# Fitting a minibinder to the mixed surface of MglA

The site considered here on MglA, the ATP-binding protein of the galactose/methyl galactoside importer, poses a chemical problem. Greasy side chains lie among charged groups and exposed loop backbone. A binder has to cover the nonpolar surface without stripping water from polar groups and leaving them unpaired.

Target sequence: MSAPATVTAPALRLRGITKSFGHVVALRDVDLDAYPGEILAIVGDNGAGKSSLVRTMSGIHRPDSGEVWVRDQEHSLHSPADARAAGIATVFQDLALVEVLDVATNMFLGQIPRRGLFADRRRMETESREFLDELNVTVSSVRTQIGMLSGGQRQIIAIARAVRTGGHIVILDEPTAALGVRETAQAAHIIATLRDRGNTVILISHDMGLVFELADRIHVMRLGAVAGVRRREDTTRDEIIALITGSLNDDTAGASA

Starting minibinder, 92 residues: EEIDFENLSDEELKEIIIDVAKKYGIDVDLLLNPELLRVAIKALRKLISQGFIDPDDFEGLAEVVKLIVRAFYNGGYDDPDYEEEFEEEEEQ

Predicted structure:
């Protein structure tokens, strides 16, 4: 992996993001910075605004106001295709895998290679096996239908595809929520590999163990707003929980990170 | 106009599937199978809503529909040589 360029600005920058759905305010003046070669964890209780924030960054929800900047260029993300074109790859909890298709085909959807007039099936299978082996992901065969895999295996395949498609910014929405111990360790390895390759990684999780294992910075949401931002090395689980519950809050102090 | 990619209707997706089938020579009669249509709708919803395929990329959509049709009707025959032959013929 080549060394990342010296970065003077975040790879993803949100400023003043506000979003309402009728009378419900989902996001309130949200600022966020995410940097190349960094894992930023987004944490908070249910209803804190995490899902709306992910959907905004992914082009599913257009904010009512505020700005989205990717690599120092302002973007109007009106669609998921816009977000992907800007370099944002999102793995949602509801995985975009086609269950009747096999692993190899799912790895290449939207980018099926061709050999003359035909899909290059052998290339898809070979490259899928090689890439999954590189990530230490075990499936019995890349010809296995996705529907025949466990939920944990499907999750890991979806993450591997995000890595393969080359998004500069990779957003992972609760990637270990339904995984056992071994599968969680594999997912953690893949997530760390993305960071080490220079990707900007945004991890949404309620698993404090995973967050404190992987994150470089922790962005705490509460009631649709930013409750605080901490470097993982400068904080504790107790402080993060206090931010989540509202017994500590940075929003009135003009906090510096 | 804003498109609610999370809530694309089944009718919108069905129209897309039928339109691409007609344009790209996919046998529309195969899509009369309600189970196949449900599988295709579910797949396209996920792929479009999550940005893997633009709803205006009719060639890409047709490619996915072809793959799903092939998998649905040929998935019960697990001969490697036979599978390879089908994949090549379908791409023509």
């Amino acid at each position: 992996m080549s060394a990342p360029a010296t970065v003077t600005a975040p790879a993803l920058r949100l400023r003043g993001i506000t979003k309402s759905f009728g009378h419900v305010v989902a996001l309130r003046d949200v600022d966020l910075d995410a940097y190349p070669g960094e894992i930023l964890a987004i944490v908070g209780d249910n209803g804190a605004g995490k899902s709306s924030l992910v959907r905004t960054m992914s082009g599913i929800h257009r904010p009512d106001s505020g700005e989205v900047w990717v690599r120092d260029q302002e973007h109007s993300l009106h669609s998921p295709a816009d977000a992907r074109a800007a370099g944002i790859a999102t793995v949602f909890q509801d995985l975009a895998l086609v269950e009747v298709l096999d692993v190899a085909t799912n790895m290449f959807l939207g980018q099926i290679p061709r050999r003359g007039l035909f899909a290059d099936r052998r290339r898809m299978e070979t490259e899928s096996r090689e890439f999954l082996d590189e990530l230490n992901v075990t499936v019995s065969s890349v010809r296995t239908q996705i529907g025949m895999l466990s939920g944990g295996q499907r999750q890991i395949i979806a993450i591997a595809r995000a890595v393969r498609t080359g998004g500069h910014i990779v957003i992972l929405d609760e990637p270990t929520a339904a995984l056992g111990v071994r599968e969680t360790a594999q997912a953690a390895h893949i997530i760390a590999t993305l960071r080490d390759r220079g990707n900007t990684v945004i991890l949404i999780s309620h698993d404090m163990g995973l967050v404190f294992e992987l994150a470089d910075r922790i962005h705490v949401m509460r009631l649709g707003a930013v409750a605080g931002v901490r470097r993982r090395e400068d904080t504790t689980r107790d402080e993060i929980i206090a931010l989540i519950t509202g017994s500590l809050n940075d929003d009135t102090a003009g906090a510096s990170a | 106009e804003e498109i609610d990619f999370e809530n694309l209707s089944d009718e919108e997706l069905k129209e897309i599937i039928i339109d691409v089938a007609k344009k790209y020579g996919i046998d529309v009669d195969l899509l009369l199978n309600p189970e196949l249509l449900r599988v295709a709708i579910k797949a396209l919803r996920k792929l479009i809503s999550q940005g893997f395929i633009d709803p205006d990329d009719f060639e890409g959509l047709a490619e996915v529909v072809k793959l799903i049709v092939r998998a649905f009707y040929n998935g019960g025959y697990d001969d490697p040589d036979y599978e390879e032959e089908f994949e090549e013929e379908e791409e023509q």

All structures and binding effects described here are computed, not measured. Each round applies one or more swaps to the running best, which at first is the starting design. Swaps always refer to binder residues.

## The loop after helix 3, its neighbours and the tail

Round 1 tries D54M in the loop after binder helix 3, and predicted binding is about the same. The aspartate only grazes target A81, while methionine rests against it. That extra contact apparently counts for little, and D54 stays.

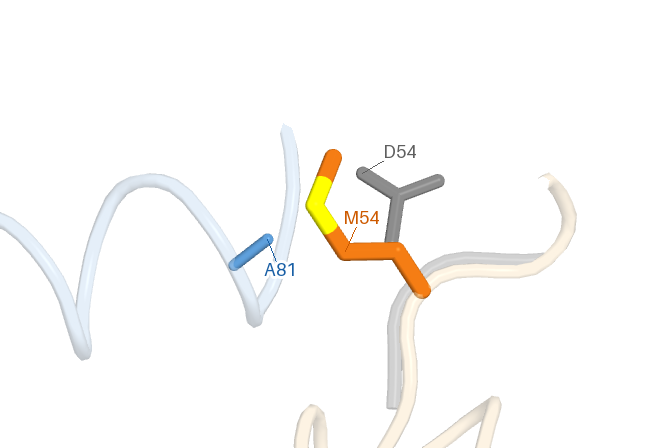
D54M beside target A81, with the old side chain in gray, the new one in orange and the target in blue. Only one of the repeated predictions is pictured each time, with dashes for its possible hydrogen bonds; only those that persist from model to model count as bonds in the text.

Round 2 combines L47Y + F52Y + I68L + E88D and scores far below the running best. On helix 3, Y47 keeps leucine's contacts with target V98 and L109, adds target A96 and hydrogen bonds to target R161. In the loop, Y52 has the same partners as phenylalanine. On helix 4, L68 draws back from target V98 and V100, and in the tail D88 loses target F118.

Binder V39 also leaves target V100, and gains elsewhere, including a salt bridge from binder K46 to target D94, do not compensate. Poorer coverage of the target's valines is a plausible cause, but no single swap can be blamed. None is kept.

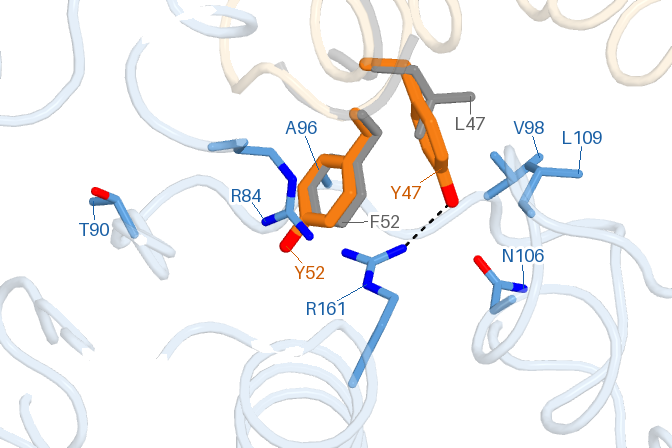
F52Y and L47Y with target R84, T90, A96, V98, N106, L109 and R161.

With E88A + E89Y in round 3, predicted binding is essentially unchanged. A88 gives up the contact with target F118, and position 89 has no lasting partner before or after. This end of the tail seems to contribute little, and the running best stands.

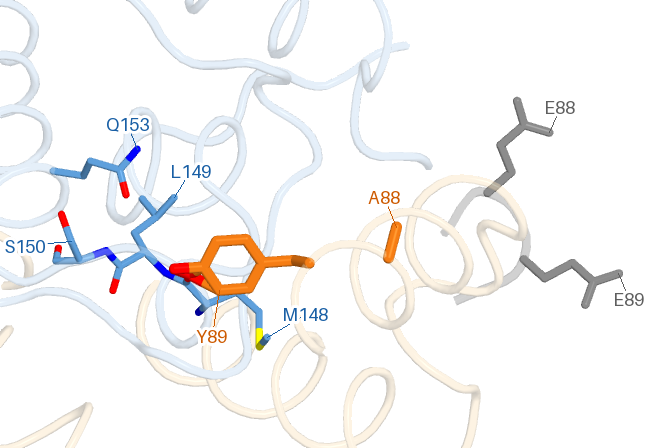
E88A and E89Y near target M148, L149, S150 and Q153, with the old binder laid onto the new pose.

Round 4 makes L47V + F52M, which is expected to give a weaker binder. The shorter V47 loses target V98 and only brushes L109. M52 keeps target R161 and finds L109, but abandons target R84 and A96, which the aromatic ring covered. The binder shifts, and its E6 loses a hydrogen bond to target H61. These side chains probably fill the site less well, and both are dropped.

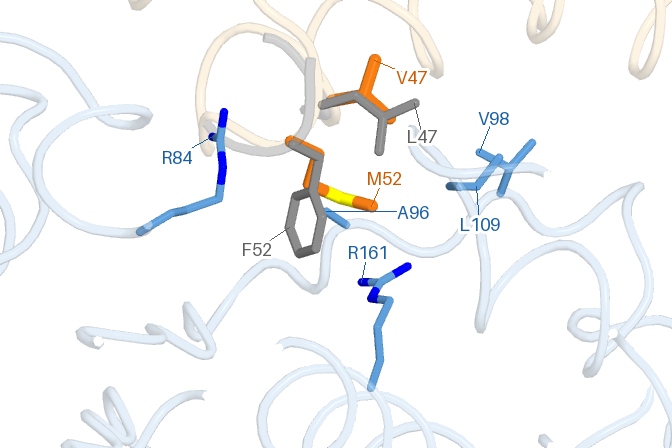
L47V and F52M among target R84, A96, V98, L109 and R161.

In round 5, Q50M + E88K scores far below the running best and is discarded. Q50, on helix 3, lies against target F92 and A96 and hydrogen bonds to the backbone of target D94, a bond methionine cannot reproduce. The variant cannot be placed reliably on the target, so its contacts are unknown. Since position 88 tolerated alanine, losing the glutamine is the likelier cause, although the charge reversal in the tail may also matter.

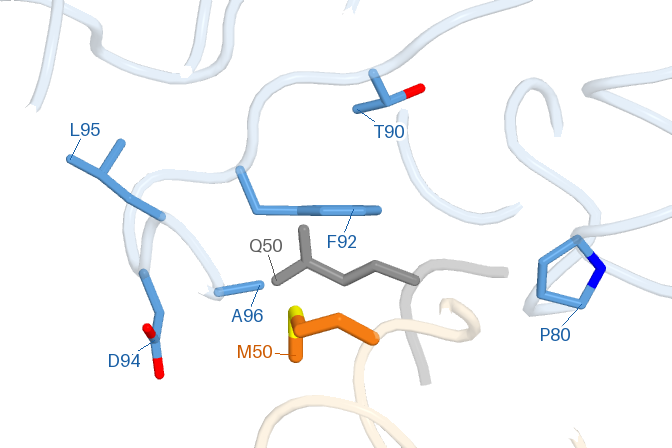
Q50M with target P80, T90, F92, D94, L95 and A96.

Round 6 tests F52Y alone, and predicted binding is stronger. The ring still sits against target R84, A96 and R161. Binder I53 now meets target G110 and binder Y77 meets target R121, while binder L47 slips off target V98. Tyrosine plausibly suits a site flanked by arginines because it keeps the flat ring and adds a polar tip. This design becomes the running best, and it suggests that the loss in round 2 involved the accompanying swaps.

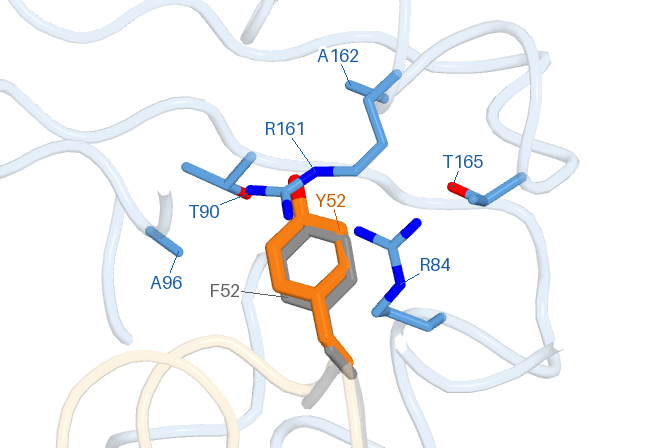
F52Y with target R84, T90, A96, R161, A162 and T165.

Round 7 introduces Q50R + E85Q, and predicted binding weakens. R50 retains target F92 and A96 and forms a salt bridge with target D94, but loses glutamine's bond to that residue's backbone and brings positive charge close to target R55. Hydrogen bonds from binder E6 and K46 also disappear, while Q85, on helix 5, gives up only a faint touch on target R115. Repulsion and lost hydrogen bonds may outweigh the new salt bridge. Neither swap is retained.

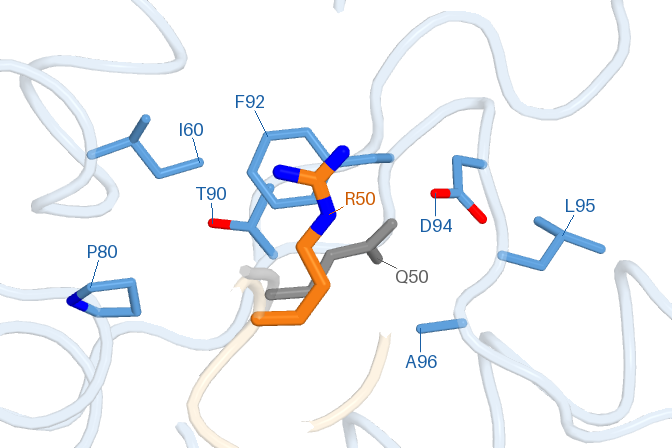
Q50R with target I60, P80, T90, F92, D94, L95 and A96.

Round 8, G51P + D79A + F86Y + E89A, is expected to yield a much weaker binder. Glycine hardly touches the target, whereas P51 presses on target P80 and F92. A79 loses faint contacts, Y86 trades target R122 for R121 and R143, and position 89 remains unengaged. The binder shifts, breaking its hydrogen bonds to target H61 and L95. Rigid proline may distort a turn that needs glycine's flexibility, though this round does not isolate it. The set is rejected.

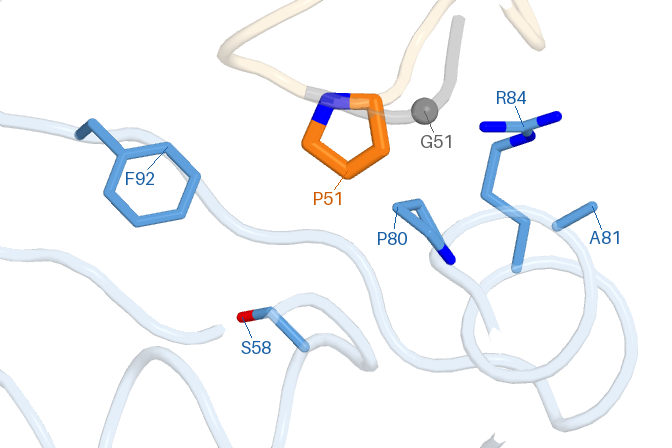
G51P with target S58, P80, A81, R84 and F92.

## Helix 3 along the target's D94 loop, and the binder's N-terminal region

Round 9 pairs F5Y + K46R and scores above the running best. Y5, in a loop, keeps phenylalanine's contacts with target S79 and P80. R46 preserves lysine's contacts with target D94 and A96 and its hydrogen bonds to the backbone of target L95 and L97, then adds salt bridges to target D94 and E99. Arginine's broad charged head can serve several partners at once, which makes it the likelier contributor, though neither swap is tested alone. Both carry forward.

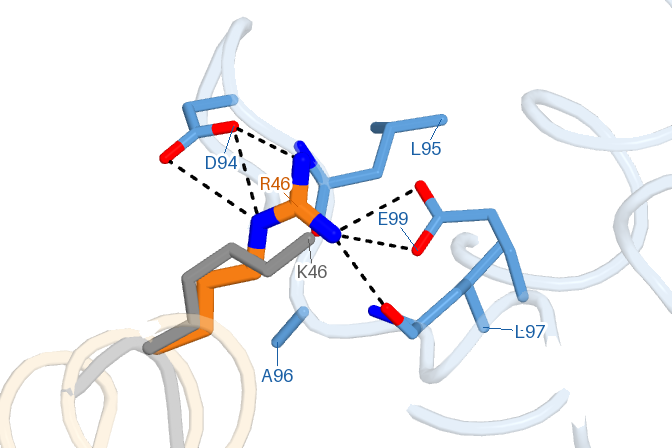
K46R with target D94, L95, A96, L97 and E99.

D29G, in round 10, scores level with the running best. Neither residue at this helix 2 position holds a contact with the target, which fits the lack of change. D29 remains.

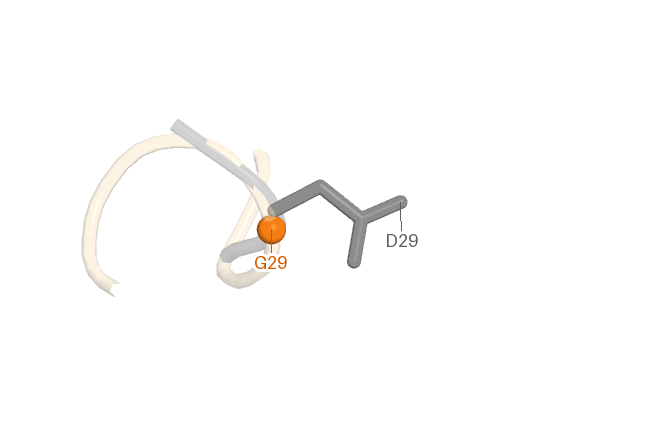
D29G, with no target residue close enough to be drawn.

Round 11 tries R46W, and predicted binding is far weaker. Tryptophan lies against target A96, L109 and R161, but arginine's salt bridges and backbone hydrogen bonds are gone. The binder moves, separating its V39, A43 and Q50 from target V100, V98 and F92, respectively. Nonpolar bulk seems unable to replace the polar network that lysine and arginine both offer, so R46 stays.

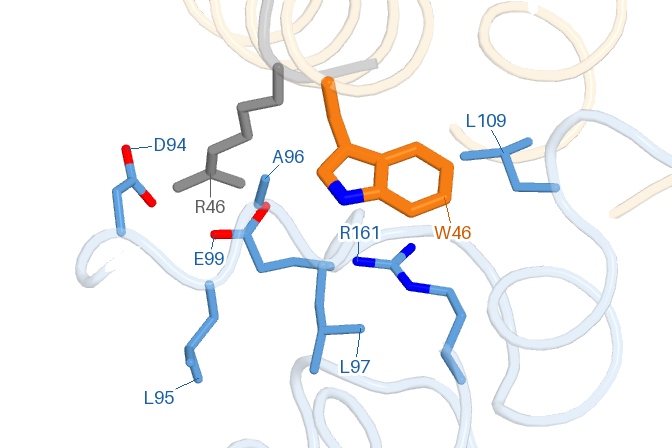
R46W with target D94, L95, A96, L97, E99, L109 and R161.

## The centre of the interface and its rim

Round 12 brings Y24L + L47N + E63D + Y77I, and the result is expected to be a stronger binder. N47 exchanges leucine's contact with target L109 for hydrogen bonds to target R161 and the backbone of target A96. Nearby, binder Y52 gains hydrogen bonds to target R84 and the backbone of target A162, and binder D54 settles against target A81. On helix 4, D63 keeps glutamate's contact with target I112 and its salt bridge to target R114. Position 24, on helix 1, stays off the interface, and loop residue I77 loses tyrosine's contact with target D102.

A compact amide at 47 may satisfy polar groups that leucine and valine cannot. Tyrosine also reached target R161 in round 2, so size or the backbone bond may be the difference. The credit cannot be divided, and all four swaps enter the running best.

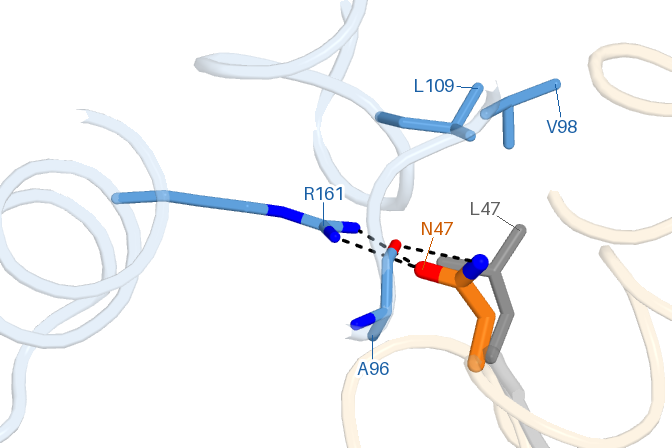
L47N with target A96, V98, L109 and R161.

In round 13, E6A + I41H + I53L + E89W scores below the running best. Alanine at loop position 6 removes the salt bridge to target R55 and the hydrogen bond to target H61. Positions 41 and 89 have no steady partners either way, and position 53 still only skims the surface. Binder Y52 also loses its bond to target A162. Losing the glutamate is the most direct explanation, though unproven, and the swaps are set aside.

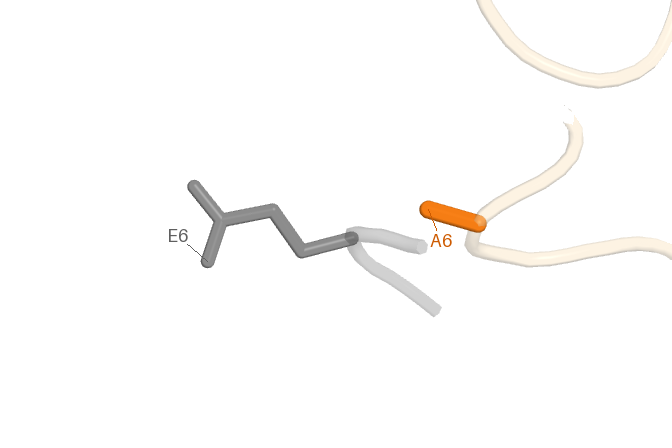
E6A with the old binder laid onto the new pose and no target residue close enough to be drawn.

Round 14 changes only A43W, on helix 3, and predicted binding is much weaker. Tryptophan keeps alanine's contact with target V98 and reaches L109, but binder V39 loses target V100. The contacts alone hardly explain so large a drop; perhaps the big ring stops the helix from lying close to the target. A43 is kept.

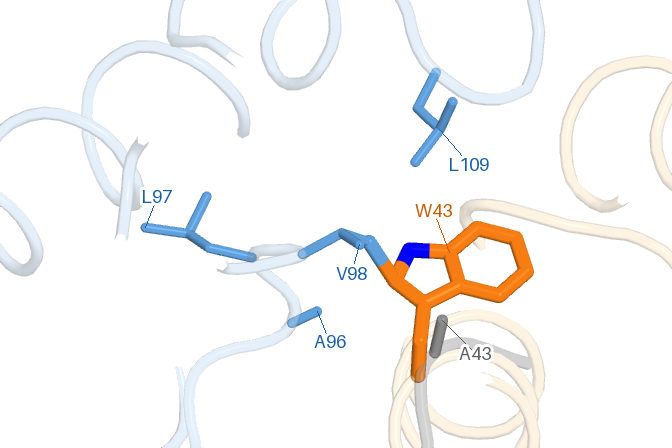
A43W with target A96, L97, V98 and L109.

Round 15 makes K42R on the same helix, and predicted binding holds about steady. Lysine has no lasting partner, and arginine merely brushes target E99, apparently too lightly to matter. The running best is unchanged.

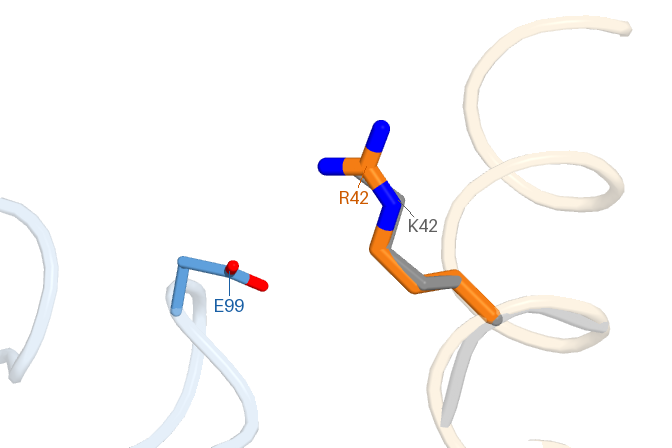
K42R beside target E99.

## The whole interface

The overall best is the design from round 12, carrying F5Y + Y24L + K46R + L47N + F52Y + E63D + Y77I. Its predicted binding is far stronger than that of the starting design, and its interface is modelled with confidence.

Final sequence: EEIDYENLSDEELKEIIIDVAKKLGIDVDLLLNPELLRVAIKALRRNISQGYIDPDDFEGLADVVKLIVRAFYNGGIDDPDYEEEFEEEEEQ

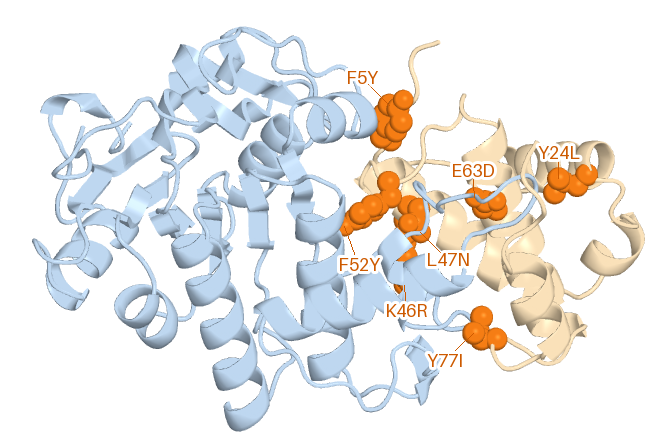
The final complex, with the target in pale blue, the binder in pale orange and side chains that differ from the start as orange spheres.

At the centre, the predictions favor polar side chains that pair with the target's backbone and charges. These are arginine at binder position 46 for target D94 and L95, asparagine at 47 for target A96 and R161, and glutamine at 50 for the backbone of target D94. Tyrosine at 52, set among target R84, R161 and A162, is the only gain shown by a lone swap.

Around that centre, the favored design keeps nonpolar V39, A43, V64, L67, I68 and A71 over the target patch of V98, V100, L101, T105 and L109. An aromatic ring at binder position 5 covers target S79 and P80, and acidic side chains at 6 and 63 meet target R55 and R114.

The predictions argue most clearly against tryptophan at binder positions 43 and 46. With less certainty, because those swaps came in groups, they also discourage proline at 51, methionine or arginine at 50, tyrosine or valine at 47, and removing the ring at 52 or the acid at 6.